# Editing a minibinder against a tetratricopeptide repeat protein

The target is a tetratricopeptide repeat protein from Asanoa ishikariensis.

Target sequence: MPTSPPTKCALAAILDGLGRDDEAEQLIQEALEVFERIADHHEVAVCLHNLGSIYHRRAEPARAEPLYRRALAIKERALGPDHPELATTLTNLGTLCEQRGRAAEALVFYGRAISVLEGVVEDDHPTLTVCREQQAALSTRE

Starting binder: SDEENLSEEEVEEALELAKEYVKDAEEYYEENGEDGEDEEAFWYMIYNIAKFLIRLLKKVEKSPKLKKKIYDFLKELEEIVKSF

Predicted structure:
């Protein structure tokens, strides 16, 4: 059995891919507890994001949203509000807000994700492409 | 369009490259032991490969053959993690 937080996170990601969400959730929560105790803020944010994504896939947006927001806040404090590492969490918050009928907020998150990636990644980067398409689609409805 | 749908050959090539990368990293880790920095880097590599495979599953969701290949790789990664 994996015993260290990094091995738990690696195994959790594998189990997530295999559709074994309950096992993945438990491992992430165990790793998160340790990372919080030792104040490893980067790893806390990674765990929160991954836990949020599990709840998001389960169609539990009320549980996913606070986890994503907390992950985002930690990353912003550590890296600044324009760092490219924010992009995945911003994109997921945008998708979540859109699914919950909060189009204006979704547009803000997609716009931020585009802003932190533009000029840093290739123009055909998958995340940048998705965010631009989603932002455009929502903008024409609004 | 064709840019958003990976061909079977592109998926298989990406999987083969990822498997070679994991094999090389596993050998390096076994030779260098449980050095703190090398251990964390190895587990981050496994983690990132797993996340890549999850993204790939979303892109090939209509291909049972390609999905099976990706699931088999995830199971291989699980065996690697549990062997340590």
């Amino acid at each position: 059995m994996p015993t260290s937080p990094p091995t738990k996170c690696a195994l959790a990601a594998i189990l997530d891919g295999l559709g074994r969400d309950d096992e993945a959730e438990q491992l992430i929560q165990e790793a998160l507890e340790v990372f919080e105790r030792i104040a490893d803020h980067h790893e806390v944010a990674v765990c929160l994001h991954n836990l949020g994504s599990i709840y998001h896939r389960r169609a539990e947006p009320a549980r996913a949203e606070p986890l994503y927001r907390r992950a985002l806040a930690i990353k912003e404090r550590a890296l600044g509000p324009d760092h490219p590492e924010l992009a995945t969490t911003l994109t997921n918050l945008g998708t979540l807000c859109e699914q919950r009928g909060r189009a204006a907020e979704a547009l803000v998150f997609y716009g931020r994700a585009i802003s932190v990636l533009e000029g840093v990644v290739e123009d055909d980067h998958p995340t940048l492409t998705v965010c631009r398409e989603q932002q455009a689609a929502l903008s024409t409805r609004e | 369009s064709d840019e958003e749908n990976l061909s079977e050959e592109e998926v298989e090539e990406a999987l083969e490259l990822a498997k070679e990368y994991v094999k090389d990293a596993e050998e390096y880790y076994e030779e260098n032991g449980e050095d703190g920095e090398d251990e964390e880097a190895f587990w981050y590599m496994i983690y990132n490969i797993a996340k890549f495979l999850i993204r790939l599953l979303k892109k090939v969701e209509k291909s049972p053959k390609l999905k099976k290949k990706i699931y088999d790789f995830l199971k291989e990664l699980e065996e690697i993690v549990k062997s340590f």

Nothing here is measured: every structure and every effect on binding is a model's prediction.

## Round 1

The starting binder is the first incumbent, the best design so far. Its Ile54, on helix 2, packs against target Asp16 and Gly17, and its Glu78, on helix 3, forms a salt bridge with target Arg20. What follows from editing Ile54 to Val and Glu78 to Lys?

Computed binding goes down sharply, and the model cannot place the binder reliably. Lysine probably turns attraction to Arg20 into repulsion, though the shorter valine may contribute. Neither edit is kept.

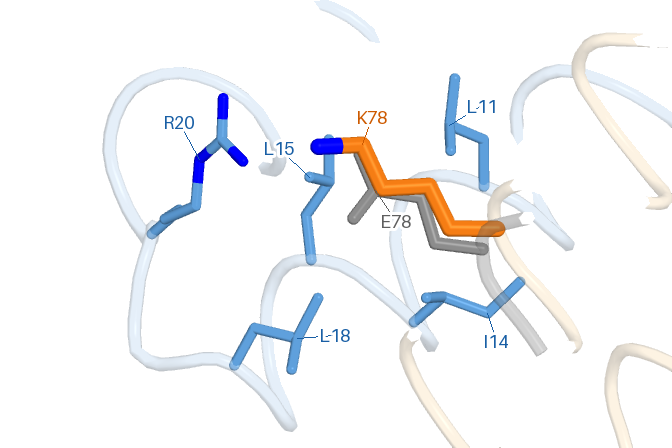
Glu78 to Lys near target Leu18 and Arg20, with the old side chain gray, the new one orange and target residues blue. Here and below, any dashes link polar atoms that lie close in one sampled model; the text counts only contacts that most of the models share.

## Round 2

Binder Ile46, on helix 2, rests on target Ala10, while Tyr71, on helix 3, grazes target Gly17 and Leu18. How does the design fare with Ile46 to Leu and Tyr71 to Asn?

It is predicted to bind more weakly, so the incumbent stays. Leu46 only brushes Ala10, and Asn71 remains marginal. Leucine's different branching may loosen the fit against the small alanine.

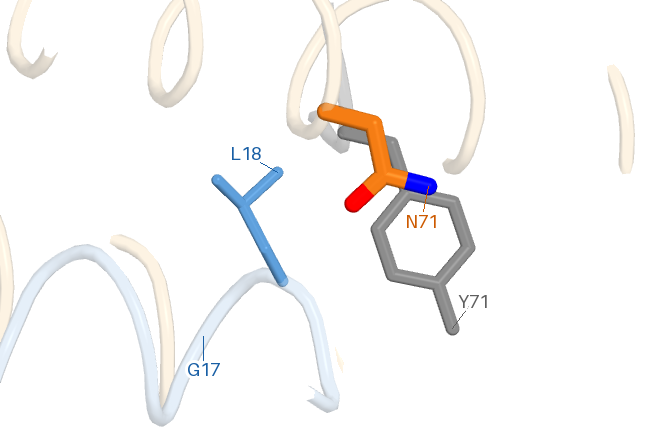
Tyr71 to Asn beside target Gly17 and Leu18.

## Round 3

What happens with Glu4 to Ala, Tyr44 to Phe and Tyr71 to Met? Glu4 lies in a binder loop without lasting target contact, Tyr44 on helix 2 packs and hydrogen-bonds with target Glu43, and Tyr71 skims target Gly17 and Leu18.

Predicted affinity falls, and the edits are dropped. Met71 settles against Leu18 and Ala4 stays free, but Phe44, lacking the hydroxyl, loses hold of Glu43. That loss may contribute, although it is not tested alone.

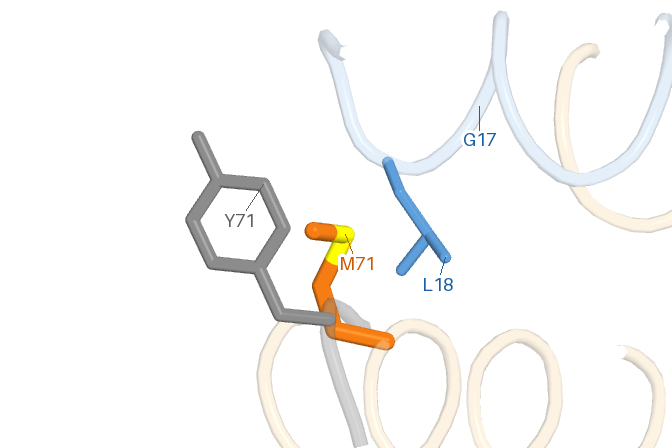
Tyr71 to Met beside target Gly17 and Leu18.

## Round 4

On binder helix 2, Lys51 donates a hydrogen bond to target Asn50, and Ile54 lies against target Asp16 and Gly17. What is the effect of Lys51 to Glu with Ile54 to Lys?

Computed binding is essentially unchanged, and the incumbent stands. Lys54 keeps the packing and adds a salt bridge to Asp16, whereas Glu51 gives up the hydrogen bond. Binder Tyr47 and Val81 also gain packing on target Val46 and Ile14, respectively. Gains and losses may cancel.

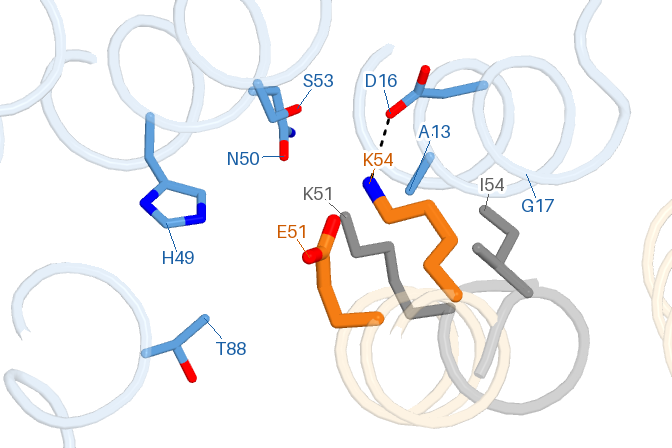
Ile54 to Lys and Lys51 to Glu near target Asp16, Gly17 and Asn50.

## Round 5

Binder Tyr47, on helix 2, covers target Ala10 and Ala13 and hydrogen-bonds to target Asn50. On helix 3, Leu74 meets target Ile14, Gly17 and Leu18, and Leu77 also meets Ile14. What comes of Tyr47 to Leu, Leu74 to Met and Leu77 to Met?

The result is a large predicted loss, and all are discarded. No dependable pose emerges. Leucine offers neither tyrosine's ring nor its hydroxyl, and flexible methionines may fit the hydrophobic patch less snugly.

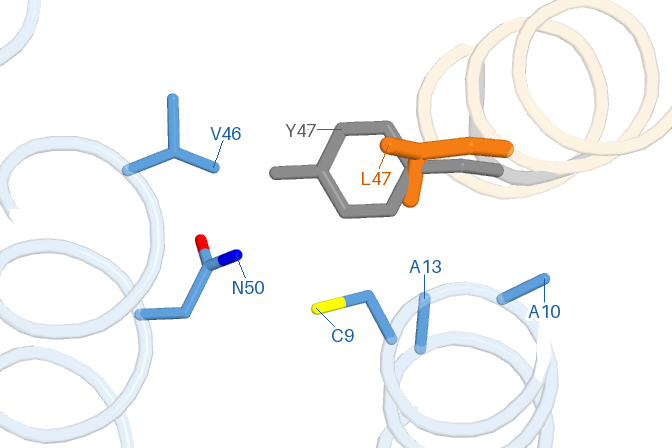
Tyr47 to Leu, laid onto the earlier design's pose, near target Ala10, Ala13 and Asn50.

## Round 6

How do Tyr47 to Trp, Tyr71 to Leu and Glu78 to Asp play out? Tyr47 engages target Ala10, Ala13 and Asn50, Tyr71 lightly touches target Gly17 and Leu18, and Glu78 pairs with target Arg20.

Predicted affinity falls steeply, leaving the incumbent in place. The binding pose becomes uncertain. Tryptophan may be too bulky for tyrosine's site, and aspartate may be too short to reach Arg20.

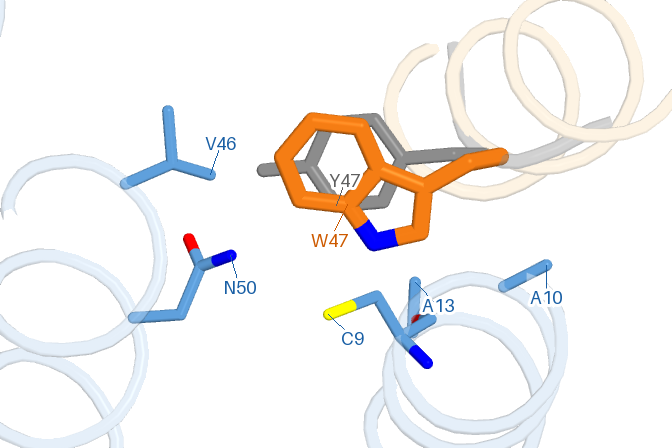
Tyr47 to Trp, overlaid on the earlier design's pose, near target Ala10, Ala13 and Asn50.

## Round 7

Binder Trp43, on helix 2, sits on target Pro6 and Thr7. Ile54 contacts target Asp16 and Gly17, and Leu74 contacts target Ile14, Gly17 and Leu18. What about Trp43 to Phe, Ile54 to Tyr and Leu74 to Phe?

The predicted effect is negative, and none is retained. Phe43 adds target Ala10 and Phe74 keeps leucine's partners, but Tyr54 loses Asp16, and binder Val81 slips off target Leu11. An uncharged ring at position 54 may suit the acidic neighbor poorly.

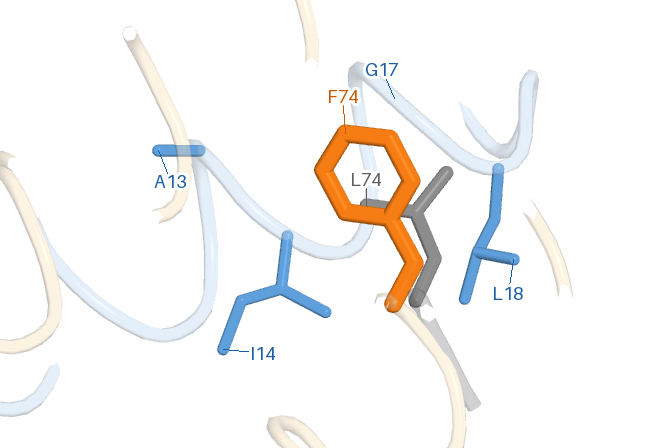
Leu74 to Phe against target Ile14, Gly17 and Leu18.

## Round 8

Binder Leu74 and Leu77 both press on target Ile14, with Leu74 also reaching target Gly17 and Leu18. Where do Leu74 to Ile and Leu77 to Phe lead?

This variant is predicted to bind far more weakly and is set aside. It has no trustworthy pose. Both new residues are hydrophobic, so shape is the likely issue: isoleucine branches near the backbone, and phenylalanine needs more room.

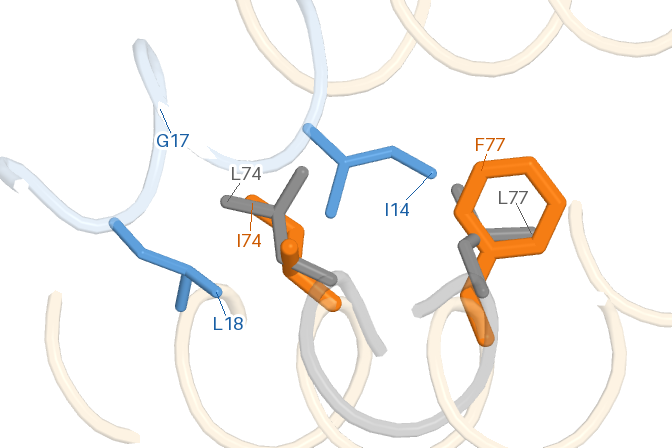
Leu74 to Ile and Leu77 to Phe, placed on the earlier design's pose, by target Ile14, Gly17 and Leu18.

## Round 9

Lys59, on binder helix 2, just reaches target Pro126, and Glu78 bridges to target Arg20. What do Lys59 to Glu and Glu78 to Asp do?

Computed binding goes far down, so the incumbent holds. The model finds no convincing arrangement. Aspartate at 78 also features in round 6, suggesting that length matters along with charge, though the charge reversal at 59 could play a part.

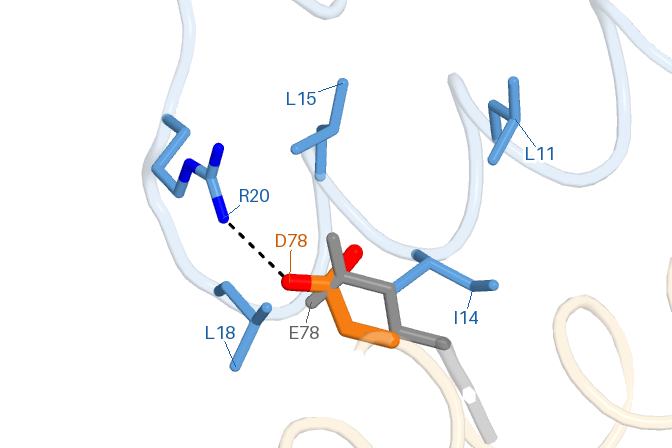
Glu78 to Asp near target Leu18 and Arg20.

## Round 10

Binder Trp43 packs against target Pro6 and Thr7, and Ile54 against target Asp16 and Gly17. How does Trp43 to Met work alongside Ile54 to Lys?

Predicted affinity rises, and this design becomes the incumbent. Met43 keeps tryptophan's partners and extends to target Ala10, perhaps because its flexible chain follows the surface. Lys54 retains the packing and forms a salt bridge with Asp16. These changes seem to outweigh its nearness to positive target Arg57 and the loss of binder Val81's packing on target Leu11. The credit cannot be divided between the edits.

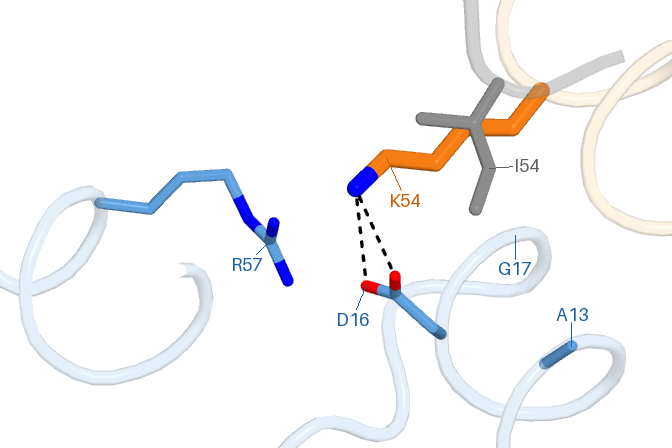
Ile54 to Lys near target Asp16, Gly17 and Arg57.

## Round 11

What results from Glu78 to Ile and Ser83 to Tyr? Glu78 pairs with target Arg20, while Ser83, late in binder helix 3, has no regular target partner.

The predicted effect is strongly negative, and both edits are rejected. The pose is left in doubt. Isoleucine cannot form a salt bridge, which is the likelier cause.

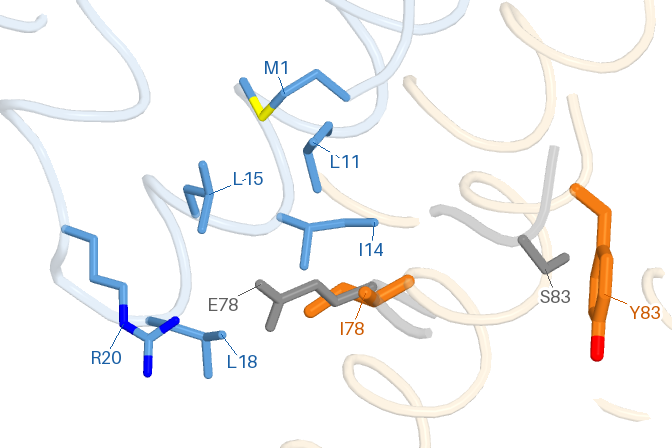
Glu78 to Ile and Ser83 to Tyr, with target Met1, Leu18 and Arg20.

## Round 12

Binder Glu39, on helix 2, brushes target Ser4 and Thr7. Tyr44 packs on target Pro6 and Glu43, hydrogen-bonding to the latter, and Leu74 covers target Ile14, Gly17 and Leu18. What follows Glu39 to Leu, Tyr44 to Val and Leu74 to Phe?

Predicted affinity stays about level, and the incumbent remains. Leu39 grazes Thr7, Val44 loses steady contact, and Phe74 preserves leucine's contacts. Binder Lys54 and Tyr71 stop packing on Gly17 and Leu18, respectively. The contacts do not explain why these losses cost so little, but Tyr44 appears dispensable here.

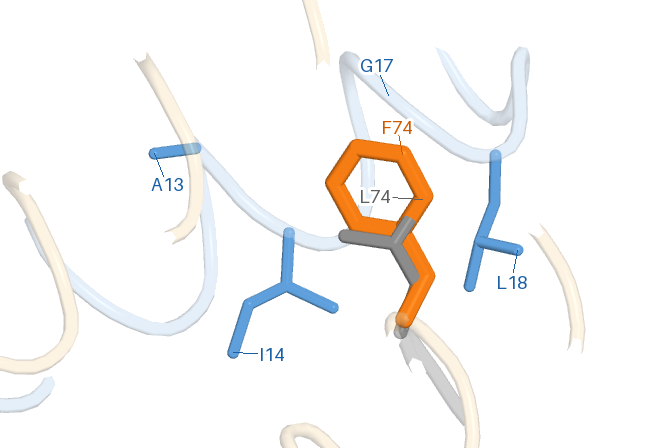
Leu74 to Phe beside target Ala13, Ile14, Gly17 and Leu18.

## Round 13

With binder Ile46 resting on target Ala10 and Glu78 paired with target Arg20, what is expected of Ile46 to Phe and Glu78 to Trp?

A large predicted loss follows, and neither edit carries forward. No reliable complex is modelled. Tryptophan removes the charge that complements Arg20, and phenylalanine may crowd Ala10.

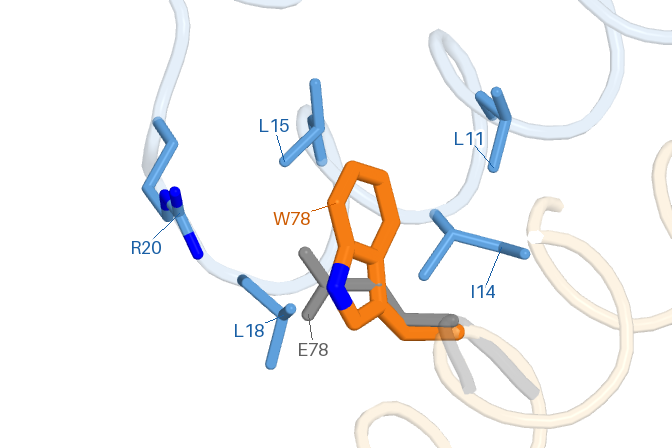
Glu78 to Trp near target Leu18 and Arg20.

## Round 14

Binder Asp2 and Glu4, in the opening loop, and Ala14, on helix 1, make no lasting target contact. What happens with Asp2 to Asn, Glu4 to Pro and Ala14 to Gln?

Computed binding goes up, and all three edits enter the incumbent. The new residues also lack steady contact, so the interface offers no explanation. Less negative charge or a stiffer loop might help indirectly.

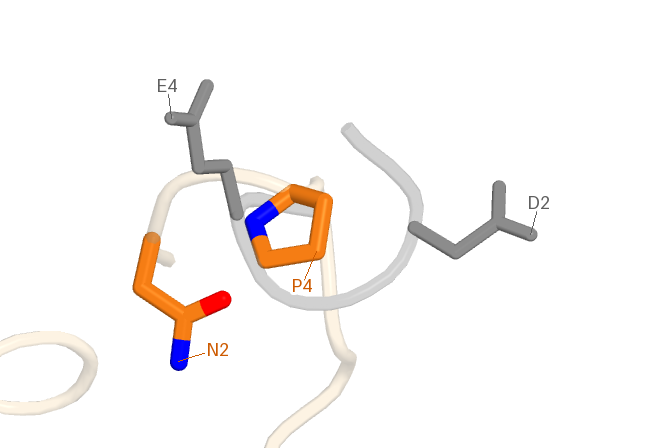
Glu4 to Pro and Asp2 to Asn, with the old binder laid onto the new pose and no target residue close enough to draw.

## Round 15

Binder Ala50, on helix 2, nestles against target Ala13 and Ile14. Val81, on helix 3, skims target Thr7, Leu11 and Ile14. How do Ala50 to Val and Val81 to Lys fare?

The design is predicted to bind much more weakly and is not kept. Its placement is unresolved. Valine may push apart closely packed helices, and lysine would bring charge to a largely hydrophobic patch.

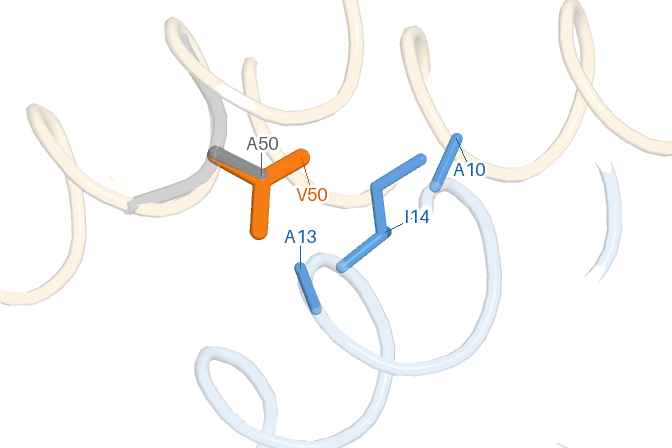
Ala50 to Val, set on the earlier design's pose, against target Ala10, Ala13 and Ile14.

## Round 16

What is the effect of Glu40 to Asp and Lys59 to Arg, both on binder helix 2? Glu40 leans on target Pro6, and Lys59 now has no steady partner.

The pair brings a predicted gain and joins the incumbent. Asp40 still packs on Pro6, and Arg59 just reaches target Pro126. Both edits preserve charge, and such small contact changes leave the reason unclear.

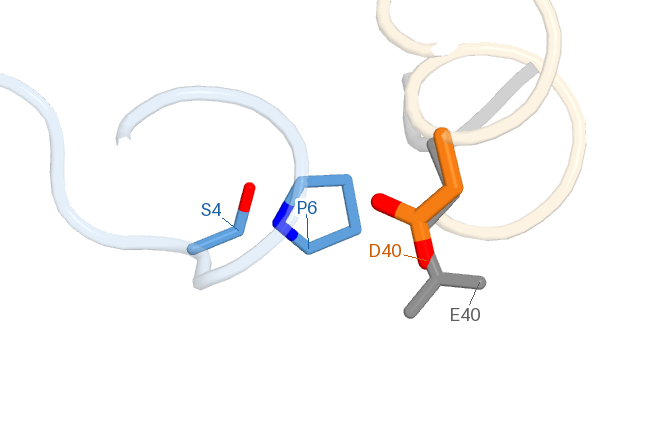
Glu40 to Asp beside target Ser4 and Pro6.

## Round 17

Binder Met43 spans target Pro6, Thr7 and Ala10, and Tyr44 lies against target Pro6 and Glu43. What comes of Met43 to Trp with Tyr44 to Arg?

Computed binding goes down, so the incumbent is unchanged. Trp43 hydrogen-bonds to Thr7, Arg44 forms a salt bridge with Glu43, and binder Val81 gains packing on target Leu11 and Ile14. However, position 43 loses Ala10 and position 44 loses its packing, which may matter more than the added contacts.

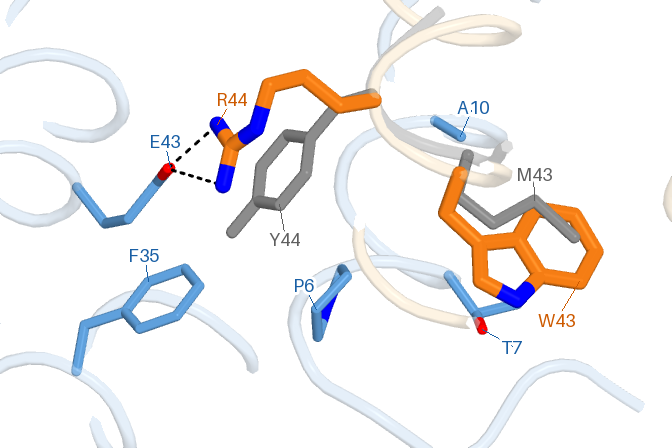
Met43 to Trp and Tyr44 to Arg near target Pro6, Thr7, Ala10 and Glu43.

## Round 18

Binder Met43 covers target Pro6, Thr7 and Ala10, Arg59 grazes target Pro126, and Leu77 packs against target Ile14. What do Met43 to Gln, Arg59 to Tyr and Leu77 to Arg produce?

Predicted affinity falls sharply, and the edits are discarded. The model settles on no credible pose. Polar glutamine and charged arginine probably suit these hydrophobic contact sites poorly.

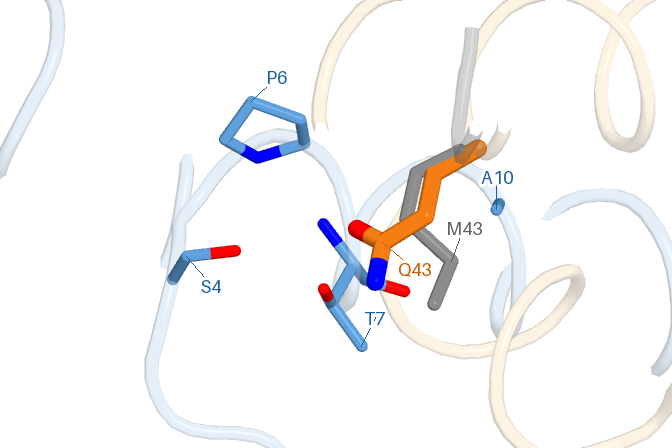
Met43 to Gln, superposed on the earlier design's pose, near target Pro6, Thr7 and Ala10.

## The resulting design

The overall best design comes from round 16 and is predicted to bind far more tightly than the start, with a confidently modelled interface. It carries Trp43 to Met, Ile54 to Lys, Asp2 to Asn, Glu4 to Pro, Ala14 to Gln, Glu40 to Asp and Lys59 to Arg.

Final sequence: SNEPNLSEEEVEEQLELAKEYVKDAEEYYEENGEDGEDEDAFMYMIYNIAKFLKRLLKRVEKSPKLKKKIYDFLKELEEIVKSF

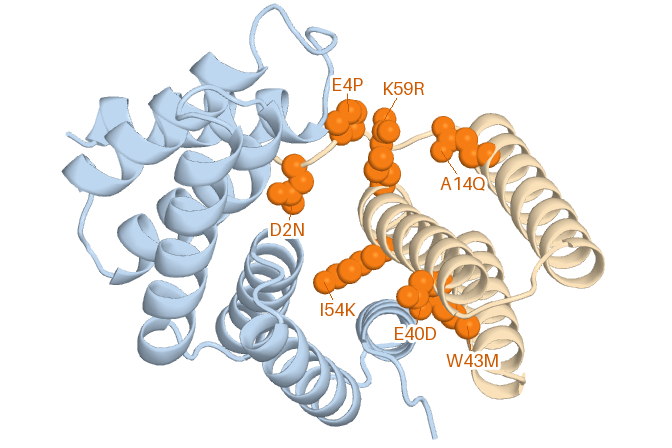
The whole final complex, with the target pale blue, the binder pale orange and side chains that differ from the start as orange spheres.

## What this target wants

Because the edits come in groups, preferences at single positions are inferences. The predictions favor close hydrophobic packing along the target helix running from Pro6 to Leu18. Binder helix 2 supplies a flexible Met43, a branched Ile46, an aromatic Tyr47 and a small Ala50. Helix 3 supplies Leu74 and Leu77 around target Ile14, with phenylalanine apparently tolerable at 74.

Around that core, the predictions favor matched polar partners: binder Glu78 for target Arg20, Lys54 for target Asp16, and Tyr47 and Lys51 for target Asn50. They disfavor shortening, neutralizing or reversing Glu78, replacing Tyr47 or Leu77, adding bulk at 46 or 50, and putting polar side chains on the hydrophobic patch. Every variant that replaces Glu78 suffers a large predicted loss, and a new salt bridge elsewhere does not guarantee a predicted gain.